Scientist: The target is a bacterial thioesterase family protein: MNETEKEALLQMVIEQFIPFNQMLGIRYVPGNPLLVSIENRPELVGNERRKMLHGGVIATLLDVAGGMAILKNFLDTNDVHSRADMAEKMVRVATIDLRVDYLRPGIGERFTAKAEIIRPGKRVTVTRMELHNEEDVLLALGTGTYAV

The starting design is a 94-residue minibinder: MSFTFVLENALGDVFILVAGKDKNGNDVVFFFRVSNDSSSSSSSLSFDGHDVDVQVLVKHPSTSDEDLRRLAREAVKVSREAFEEFLEEKKRAQ

Computed backbone of the complex, before any changes:
């Protein structure tokens, strides 16, 4: 796959293929590292009076970033030619553990998560994630452990 | 067309990516969503009685409208065939 095809596939998976991501409005942002983002809206607020993004939405953004970093790495390190290769990989990637450190209130108009693989493995991969708002304020940190 | 990907989600919707190149070698990527629901005739495009939503995910600004239309017609044909093959493979796996 060329880079354009990989990016199109990642965008489709993140934005369209996973109904929960579509329901939340999660968007793919191309780059290295891969980014995912969400626009704030009233339905995502955990406490309306404080206008803070729901802690579960923050955790979801971090988890999506972690899982998609693993998928992108698979696409970058393998020659993927068929639906079967992709489907098998997607079925195998599963969250074992997700730790979130909520550092600052989730205030902002747009939130962006990024992830990097810090421990690759044949069966288990560990990622580190960060969530920032549109002013580049670090709001949360994540550590993910995934079955691969 | 140089690349085709087919995926089914948990709701049973089928997603098809079809990639090709314009006359200048620029990438064009089409996205097809085939709804699991057999919604009759509300869509202008249908594969085996299922509504199909089509989008251009990737296009270079220099890609001509003529090339895009040609590629879109090819993409529809390829996607229909890919969906039919997907259905056949799914039936054999059951």
């Amino acid at each position: 796959m060329n880079e354009t095809e990989k990016e199109a596939l990642l965008q489709m998976v993140i934005e369209q293929f996973i109904p929960f991501n579509q329901m939340l409005g999660i968007r793919y942002v191309p780059g290295n590292p891969l980014l995912v983002s969400i626009e704030n809206r009233p339905e995502l607020v955990g406490n309306e009076r404080r206008k803070m993004l729901h802690g579960g939405v923050i955790a979801t953004l971090l988890d999506v970033a972690g899982g998609m970093a693993i998928l992108k790495n698979f696409l970058d390190t393998n020659d993927v030619h068929s639906r079967a290769d992709m489907a098998e990989k997607m079925v195998r990637v599963a969250t074992i553990d997700l730790r979130v450190d909520y550092l600052r209130p989730g205030i902002g108009e747009r939130f962006t998560a990024k992830a990097e693989i810090i421990r690759p493995g044949k069966r288990v991969t560990v990622t580190r994630m960060e969530l920032h708002n549109e002013e580049d304020v670090l709001l949360a940190l994540g550590t993910g452990t995934y079955a691969v | 067309m140089s690349f085709t990907f087919v995926l089914e989600n948990a709701l049973g919707d089928v997603f098809i990516l079809v990639a090709g190149k314009d006359k200048n070698g620029n990438d064009v990527v089409f996205f097809f969503r085939v709804s699991n629901d057999s919604s009759s005739s509300s869509s202008s495009l249908s594969f085996d009685g299922h509504d199909v939503d089509v989008q251009v995910l990737v296009k270079h600004p220099s890609t001509s409208d003529e090339d895009l239309r040609r590629l879109a017609r090819e993409a529809v044909k390829v996607s229909r065939e890919a969906f039919e093959e997907f259905l056949e493979e799914k039936k054999r796996a059951q």

How does it sit on the target?

Colleague: It lays a sheet across a mostly helical surface. Binder F5, L7, F15 and L17 cover a hydrophobic patch that includes target L9, M12, F17, M86 and M90. Around it, binder F3 meets target M1 and E5, binder N9 hydrogen-bonds to the backbone of target F17, and binder E89 forms a salt bridge with target R83. Every structure and outcome here is computed, not measured.

Scientist: Rate V29→I + F31→N as positive, negative, or null for affinity.

Colleague: Positive, by prediction, so this variant becomes the baseline. On the third strand, isoleucine keeps valine's contact with target A8 and also reaches T4 and E5. Asparagine trades packing against target M12 and Q16 for a hydrogen bond to Q16, which binder Q55 now bonds to as well. Either mutation could account for the gain, which comes despite losing binder E89's salt bridge.

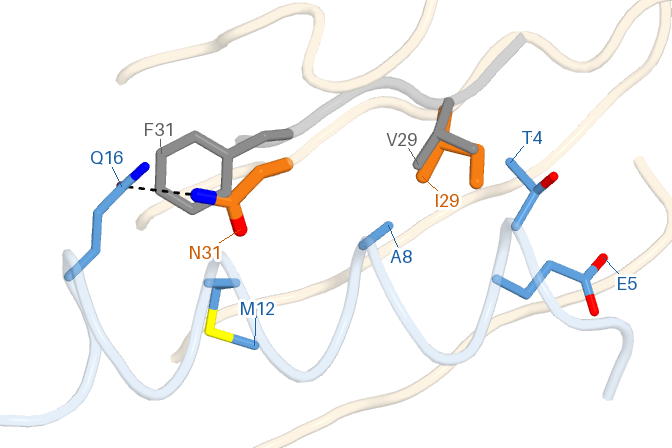
V29→I + F31→N beside target T4, E5, A8, M12 and Q16, with old side chains gray, new ones orange and target residues blue. In every panel, a dashed line is a polar contact in that particular model; the discussion ignores those that don't recur across predictions.

Scientist: Evaluate T4→E + L7→V + I29→F: better binder, worse binder, or equivalent?

Colleague: A far worse binder is predicted. Binder position 4 loses its backbone hydrogen bond to target R83. Valine still touches target F17, A87 and M90, and phenylalanine keeps isoleucine's partners, so the contacts don't fully explain so large a drop.

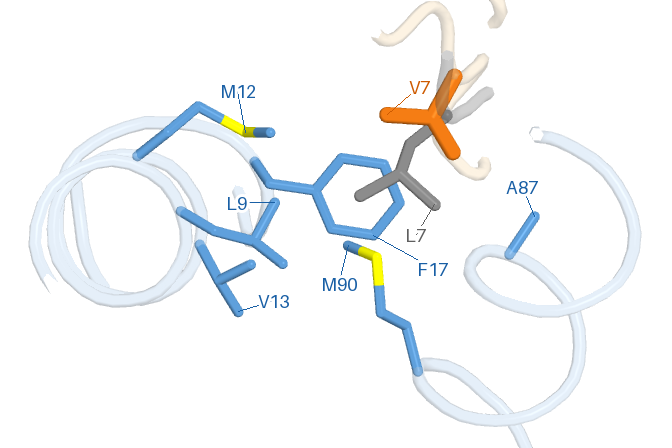
L7→V near target F17, A87 and M90.

Scientist: What's the binding verdict on F5→R + A19→S?

Colleague: Unfavorable: much weaker predicted binding. Phenylalanine rests against target L9 and M86, whereas arginine only grazes M1, S82 and R83. Serine adds a hydrogen bond to target E5, but that probably cannot make up for putting a charge at the hydrophobic patch.

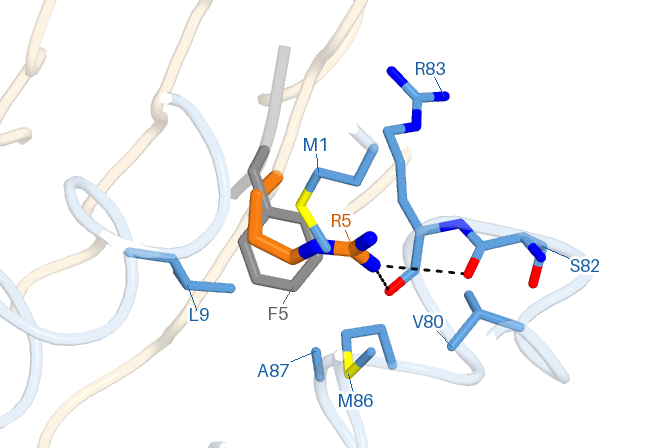
F5→R among target M1, L9, S82, R83 and M86.

Scientist: Is F15→W + L17→E + N31→L positive, negative, or null?

Colleague: Strongly negative, as modelled, with no reliable placement on the target. In the baseline, binder F15 and L17 both contact target M12, and binder N31 bonds to target Q16. Burying glutamate may be costly, though the bulkier ring and leucine's inability to make that bond could also matter.

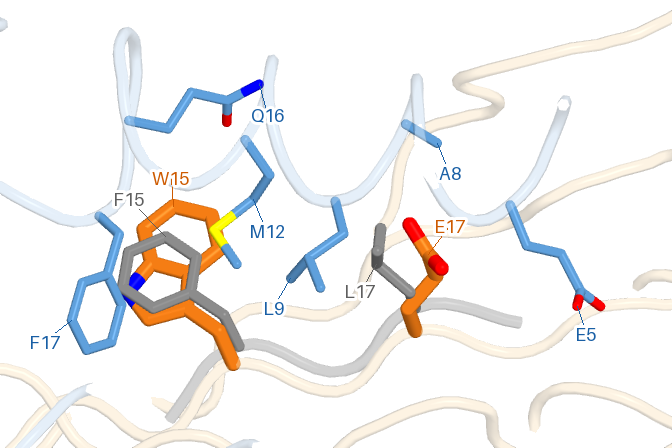
F15→W + L17→E with target L9, M12, Q16 and F17.

Scientist: Does T4→V + Q55→E make a better, worse, or equivalent binder?

Colleague: Equivalent in the predictions, so the baseline stays. Position 4 goes from a backbone hydrogen bond with target R83 to a faint touch, apparently at little cost. Glutamate preserves the hydrogen bond to target Q16, plausibly because it can accept one just as glutamine can.

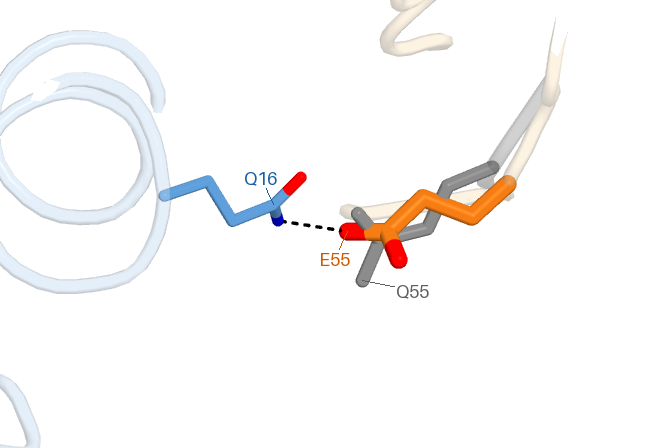
Q55→E beside target Q16.

Scientist: What's the verdict on F5→K + L7→H + D27→L?

Colleague: Unfavorable: binding is expected to be far weaker, and the pose is uncertain. Binder F5 and L7 otherwise cover target L9, F17, M86, A87 and M90, a nonpolar surface likely ill-suited to lysine and histidine. Leucine also cannot reproduce binder D27's hydrogen bond to target T4.

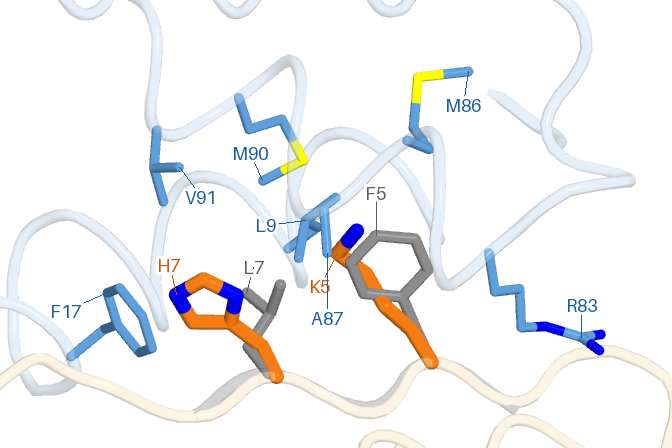
F5→K + L7→H laid onto the baseline pose, near target L9, F17, M86 and M90.

Scientist: Rate T4→D + N9→V + V58→H for affinity.

Colleague: Strongly negative, by prediction, and no dependable pose emerges. Valine lacks the amide with which binder N9 bonds to the backbone of target F17. That is a plausible cause, but binder T4's bond to target R83 and binder V58's packing against target T4 are also at stake.

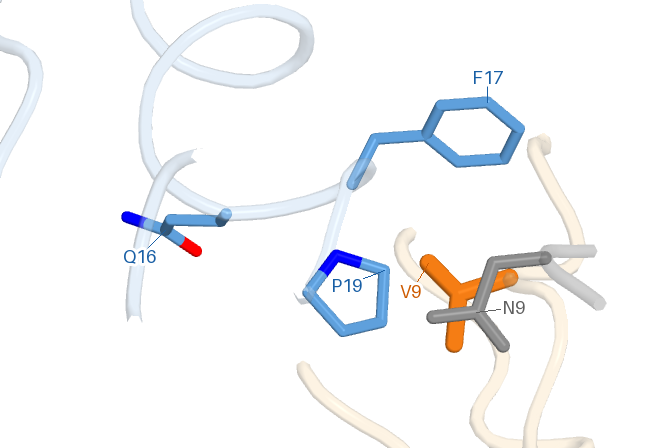
N9→V beside target Q16, F17 and P19.

Scientist: Evaluate F3→V + L17→V: better, worse, or equivalent?

Colleague: Worse, as computed. Position 3 leaves target M1 and E5 for R83, while position 17 loses target L9 and only brushes M12. The valines may be too short to fill the space their predecessors occupy.

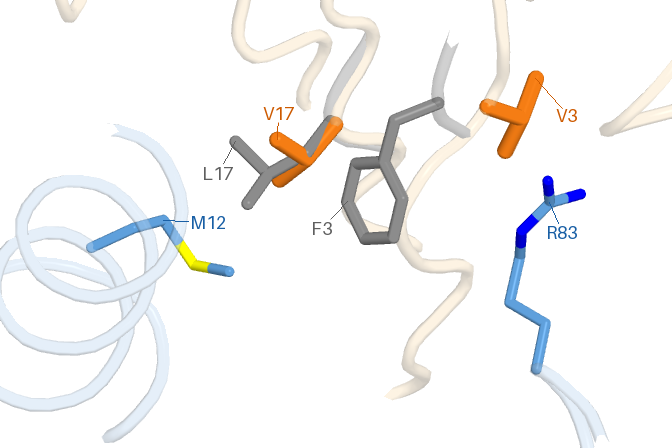
F3→V + L17→V near target M12 and R83, with the old binder laid onto the new pose.

Scientist: And the binding verdict on L7→A + E8→Y + N31→Y?

Colleague: Unfavorable: weaker predicted binding. Alanine keeps target F17 but loses A87 and M90, and position 8 hardly reaches F17 either way. Binder Y31 retains a hydrogen bond to target Q16 and adds packing there and on M12, while binder Q55's bond disappears. The lost contacts may outweigh the new ones.

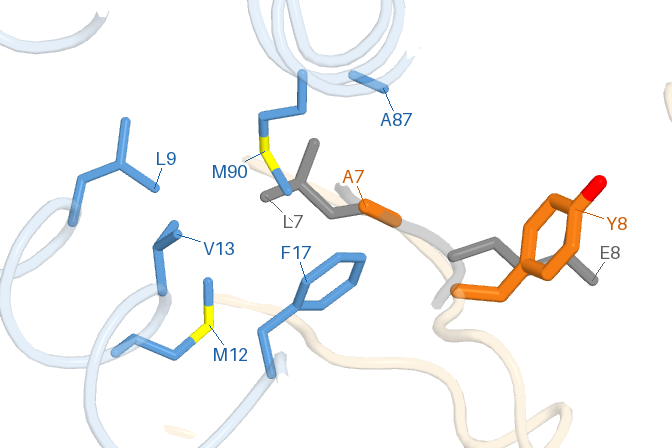
L7→A + E8→Y near target F17, A87 and M90.

Scientist: Positive, negative, or null for L7→I + I29→N?

Colleague: Strongly negative in the predictions, with no trustworthy pose. Asparagine puts a polar group where isoleucine fits against target T4, E5 and A8. Position 7 stays hydrophobic but branches nearer the backbone, which might spoil its fit against target F17, A87 and M90. The effects can't be separated.

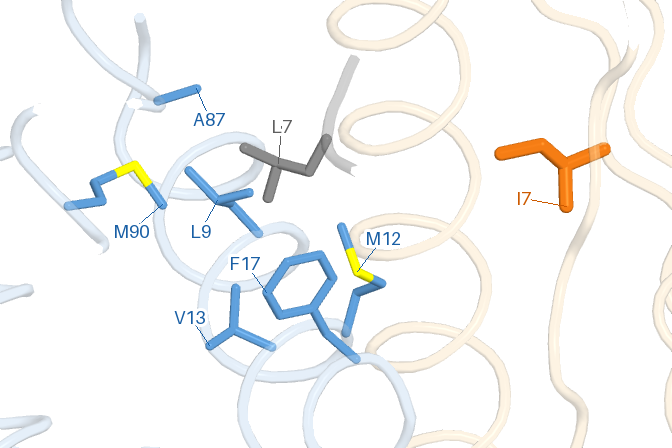
L7→I laid onto the baseline pose, near target F17, A87 and M90.

Scientist: Evaluate F5→L + V6→A + F83→Y: better binder, worse binder, or equivalent?

Colleague: A better binder is predicted, and all three mutations enter the baseline. Leucine keeps target L9 and M86 and adds R83. Binder A6 only skims target R83, and binder position 83 has no lasting contact before or after. Elsewhere, binder L7 regains target M86, while binder F86 packs against target R83 and binder E89 restores its salt bridge. Smaller side chains may let the surfaces settle together, though no mutation is isolated.

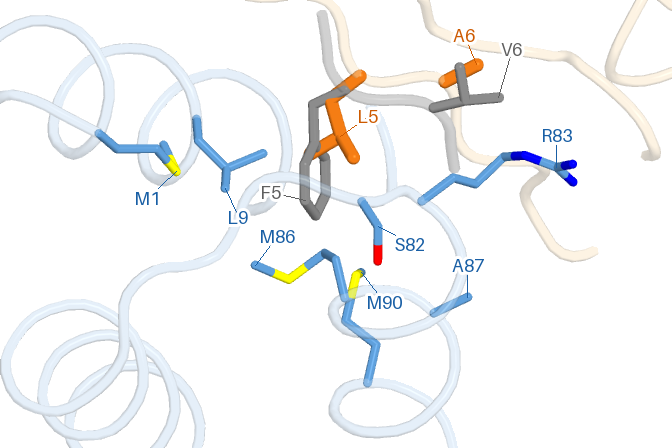
F5→L + V6→A near target L9, R83 and M86.

Scientist: What's the verdict on F3→W + K21→Q + Q55→K?

Colleague: Unfavorable: weaker modelled binding. Tryptophan keeps target M1 and E5 and adds a hydrogen bond to E5. However, position 21 loses a marginal contact with target N2, lysine at 55 gives up the bond to target Q16, and binder D27 lies near the similarly charged target E5. Those polar changes may explain the decline.

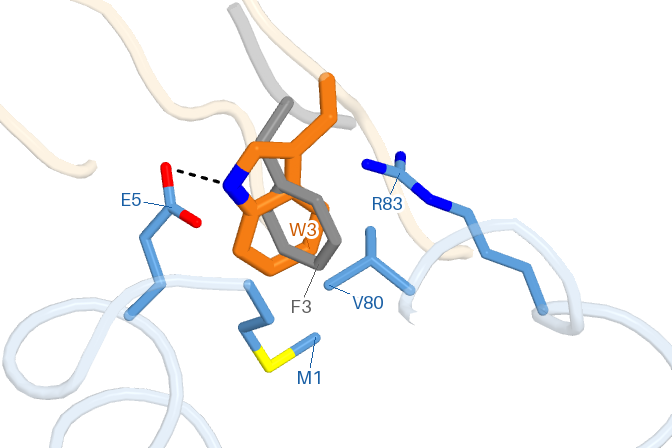
F3→W among target M1, E5, V80 and R83.

Scientist: How would you rate L5→S + N9→Q for affinity?

Colleague: Strongly negative, as computed, without a convincing bound pose. Serine is probably too small and polar to replace leucine against target L9, R83 and M86. Glutamine keeps an amide, but its extra length could misalign the hydrogen bond to the backbone of target F17.

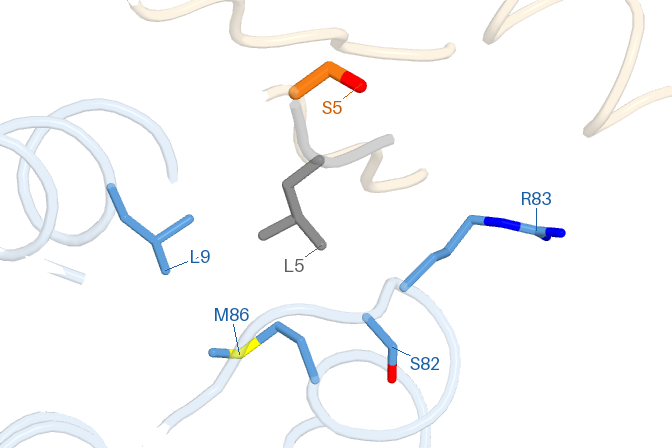
L5→S laid onto the baseline pose, near target L9, S82, R83 and M86.

Scientist: Is V58→M + E89→W better, worse, or equivalent?

Colleague: Equivalent, by prediction, so neither mutation is kept. Position 58 shifts from target T4 to E7 and A8. Tryptophan exchanges the salt bridge with target R83 for packing against target D85 and E88, suggesting that the bridge is replaceable.

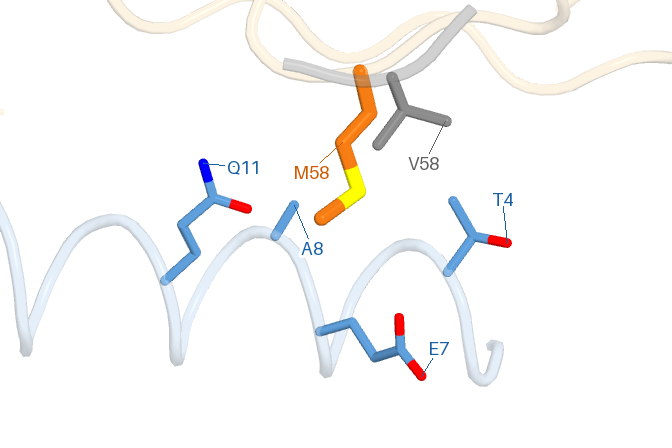
V58→M beside target T4, E7, A8 and Q11.

Scientist: What's the binding verdict on F3→Y + L17→I?

Colleague: Unfavorable: weaker binding is expected. Tyrosine retains target M1 and E5, while isoleucine holds target M12 but loses L9. Valine at 17 loses L9 too, so leucine's shape may matter, though tyrosine's hydroxyl could share the blame.

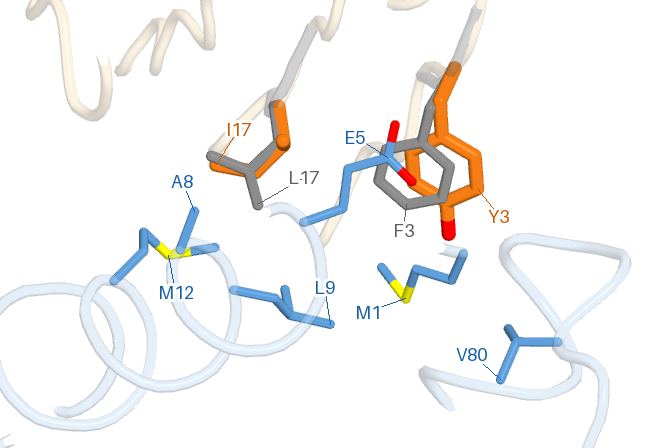
F3→Y + L17→I near target M1, E5, L9 and M12.

Scientist: Rate L5→I + F15→Y as positive, negative, or null.

Colleague: Null, as modelled, and the baseline holds. Isoleucine keeps target R83 and M86 but loses L9. Tyrosine preserves the packing against target M12, Q16 and F17 and adds a hydrogen bond to Q16's backbone, while binder D27 again approaches target E5. The gains and losses may cancel.

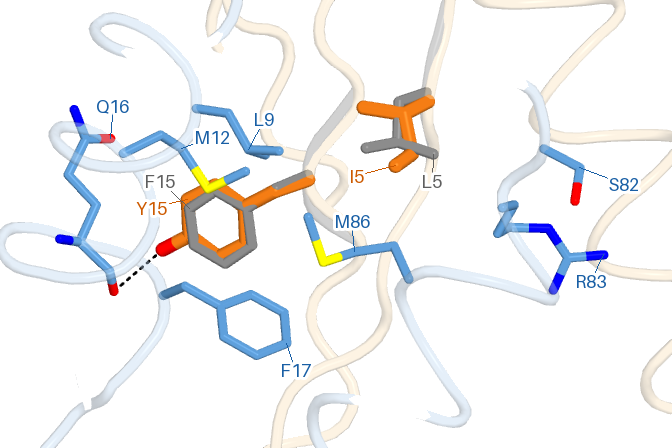
L5→I + F15→Y among target L9, M12, Q16, F17, R83 and M86.

Scientist: Which design is best overall?

Colleague: The one carrying F5→L + V6→A + V29→I + F31→N + F83→Y. It is predicted to bind far better than the start, with a confidently modelled interface: MSFTLALENALGDVFILVAGKDKNGNDVIFNFRVSNDSSSSSSSLSFDGHDVDVQVLVKHPSTSDEDLRRLAREAVKVSREAYEEFLEEKKRAQ

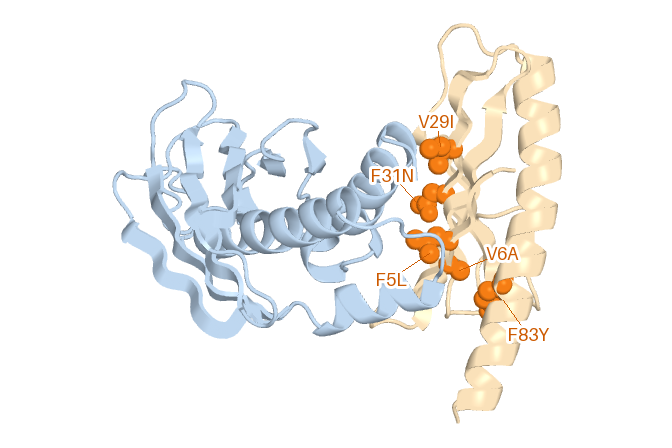
The whole final complex, with the target pale blue, the binder pale orange and side chains that differ from the start as orange spheres.

Scientist: So what does this target want from a binder?

Colleague: The predictions favor a hydrophobic center, with leucines at binder positions 5, 7 and 17 and an aromatic ring at 15, covering target L9, M12, F17 and M86. Toward the target's N-terminus, they favor binder F3 against target M1 and E5, and binder I29 against target T4, E5 and A8. At the rim they favor hydrogen bonds: binder N9 to the backbone of target F17, and binder N31 and Q55 to target Q16. Binder positions 58 and 89 look more forgiving, and glutamate appears acceptable at 55.

Since the mutations come in groups, each preference is an inference. The predictions argue against charged or polar side chains at binder 5, 7, 17 and 29, against shortening or rebranching the leucines at 7 and 17, and against replacing N9.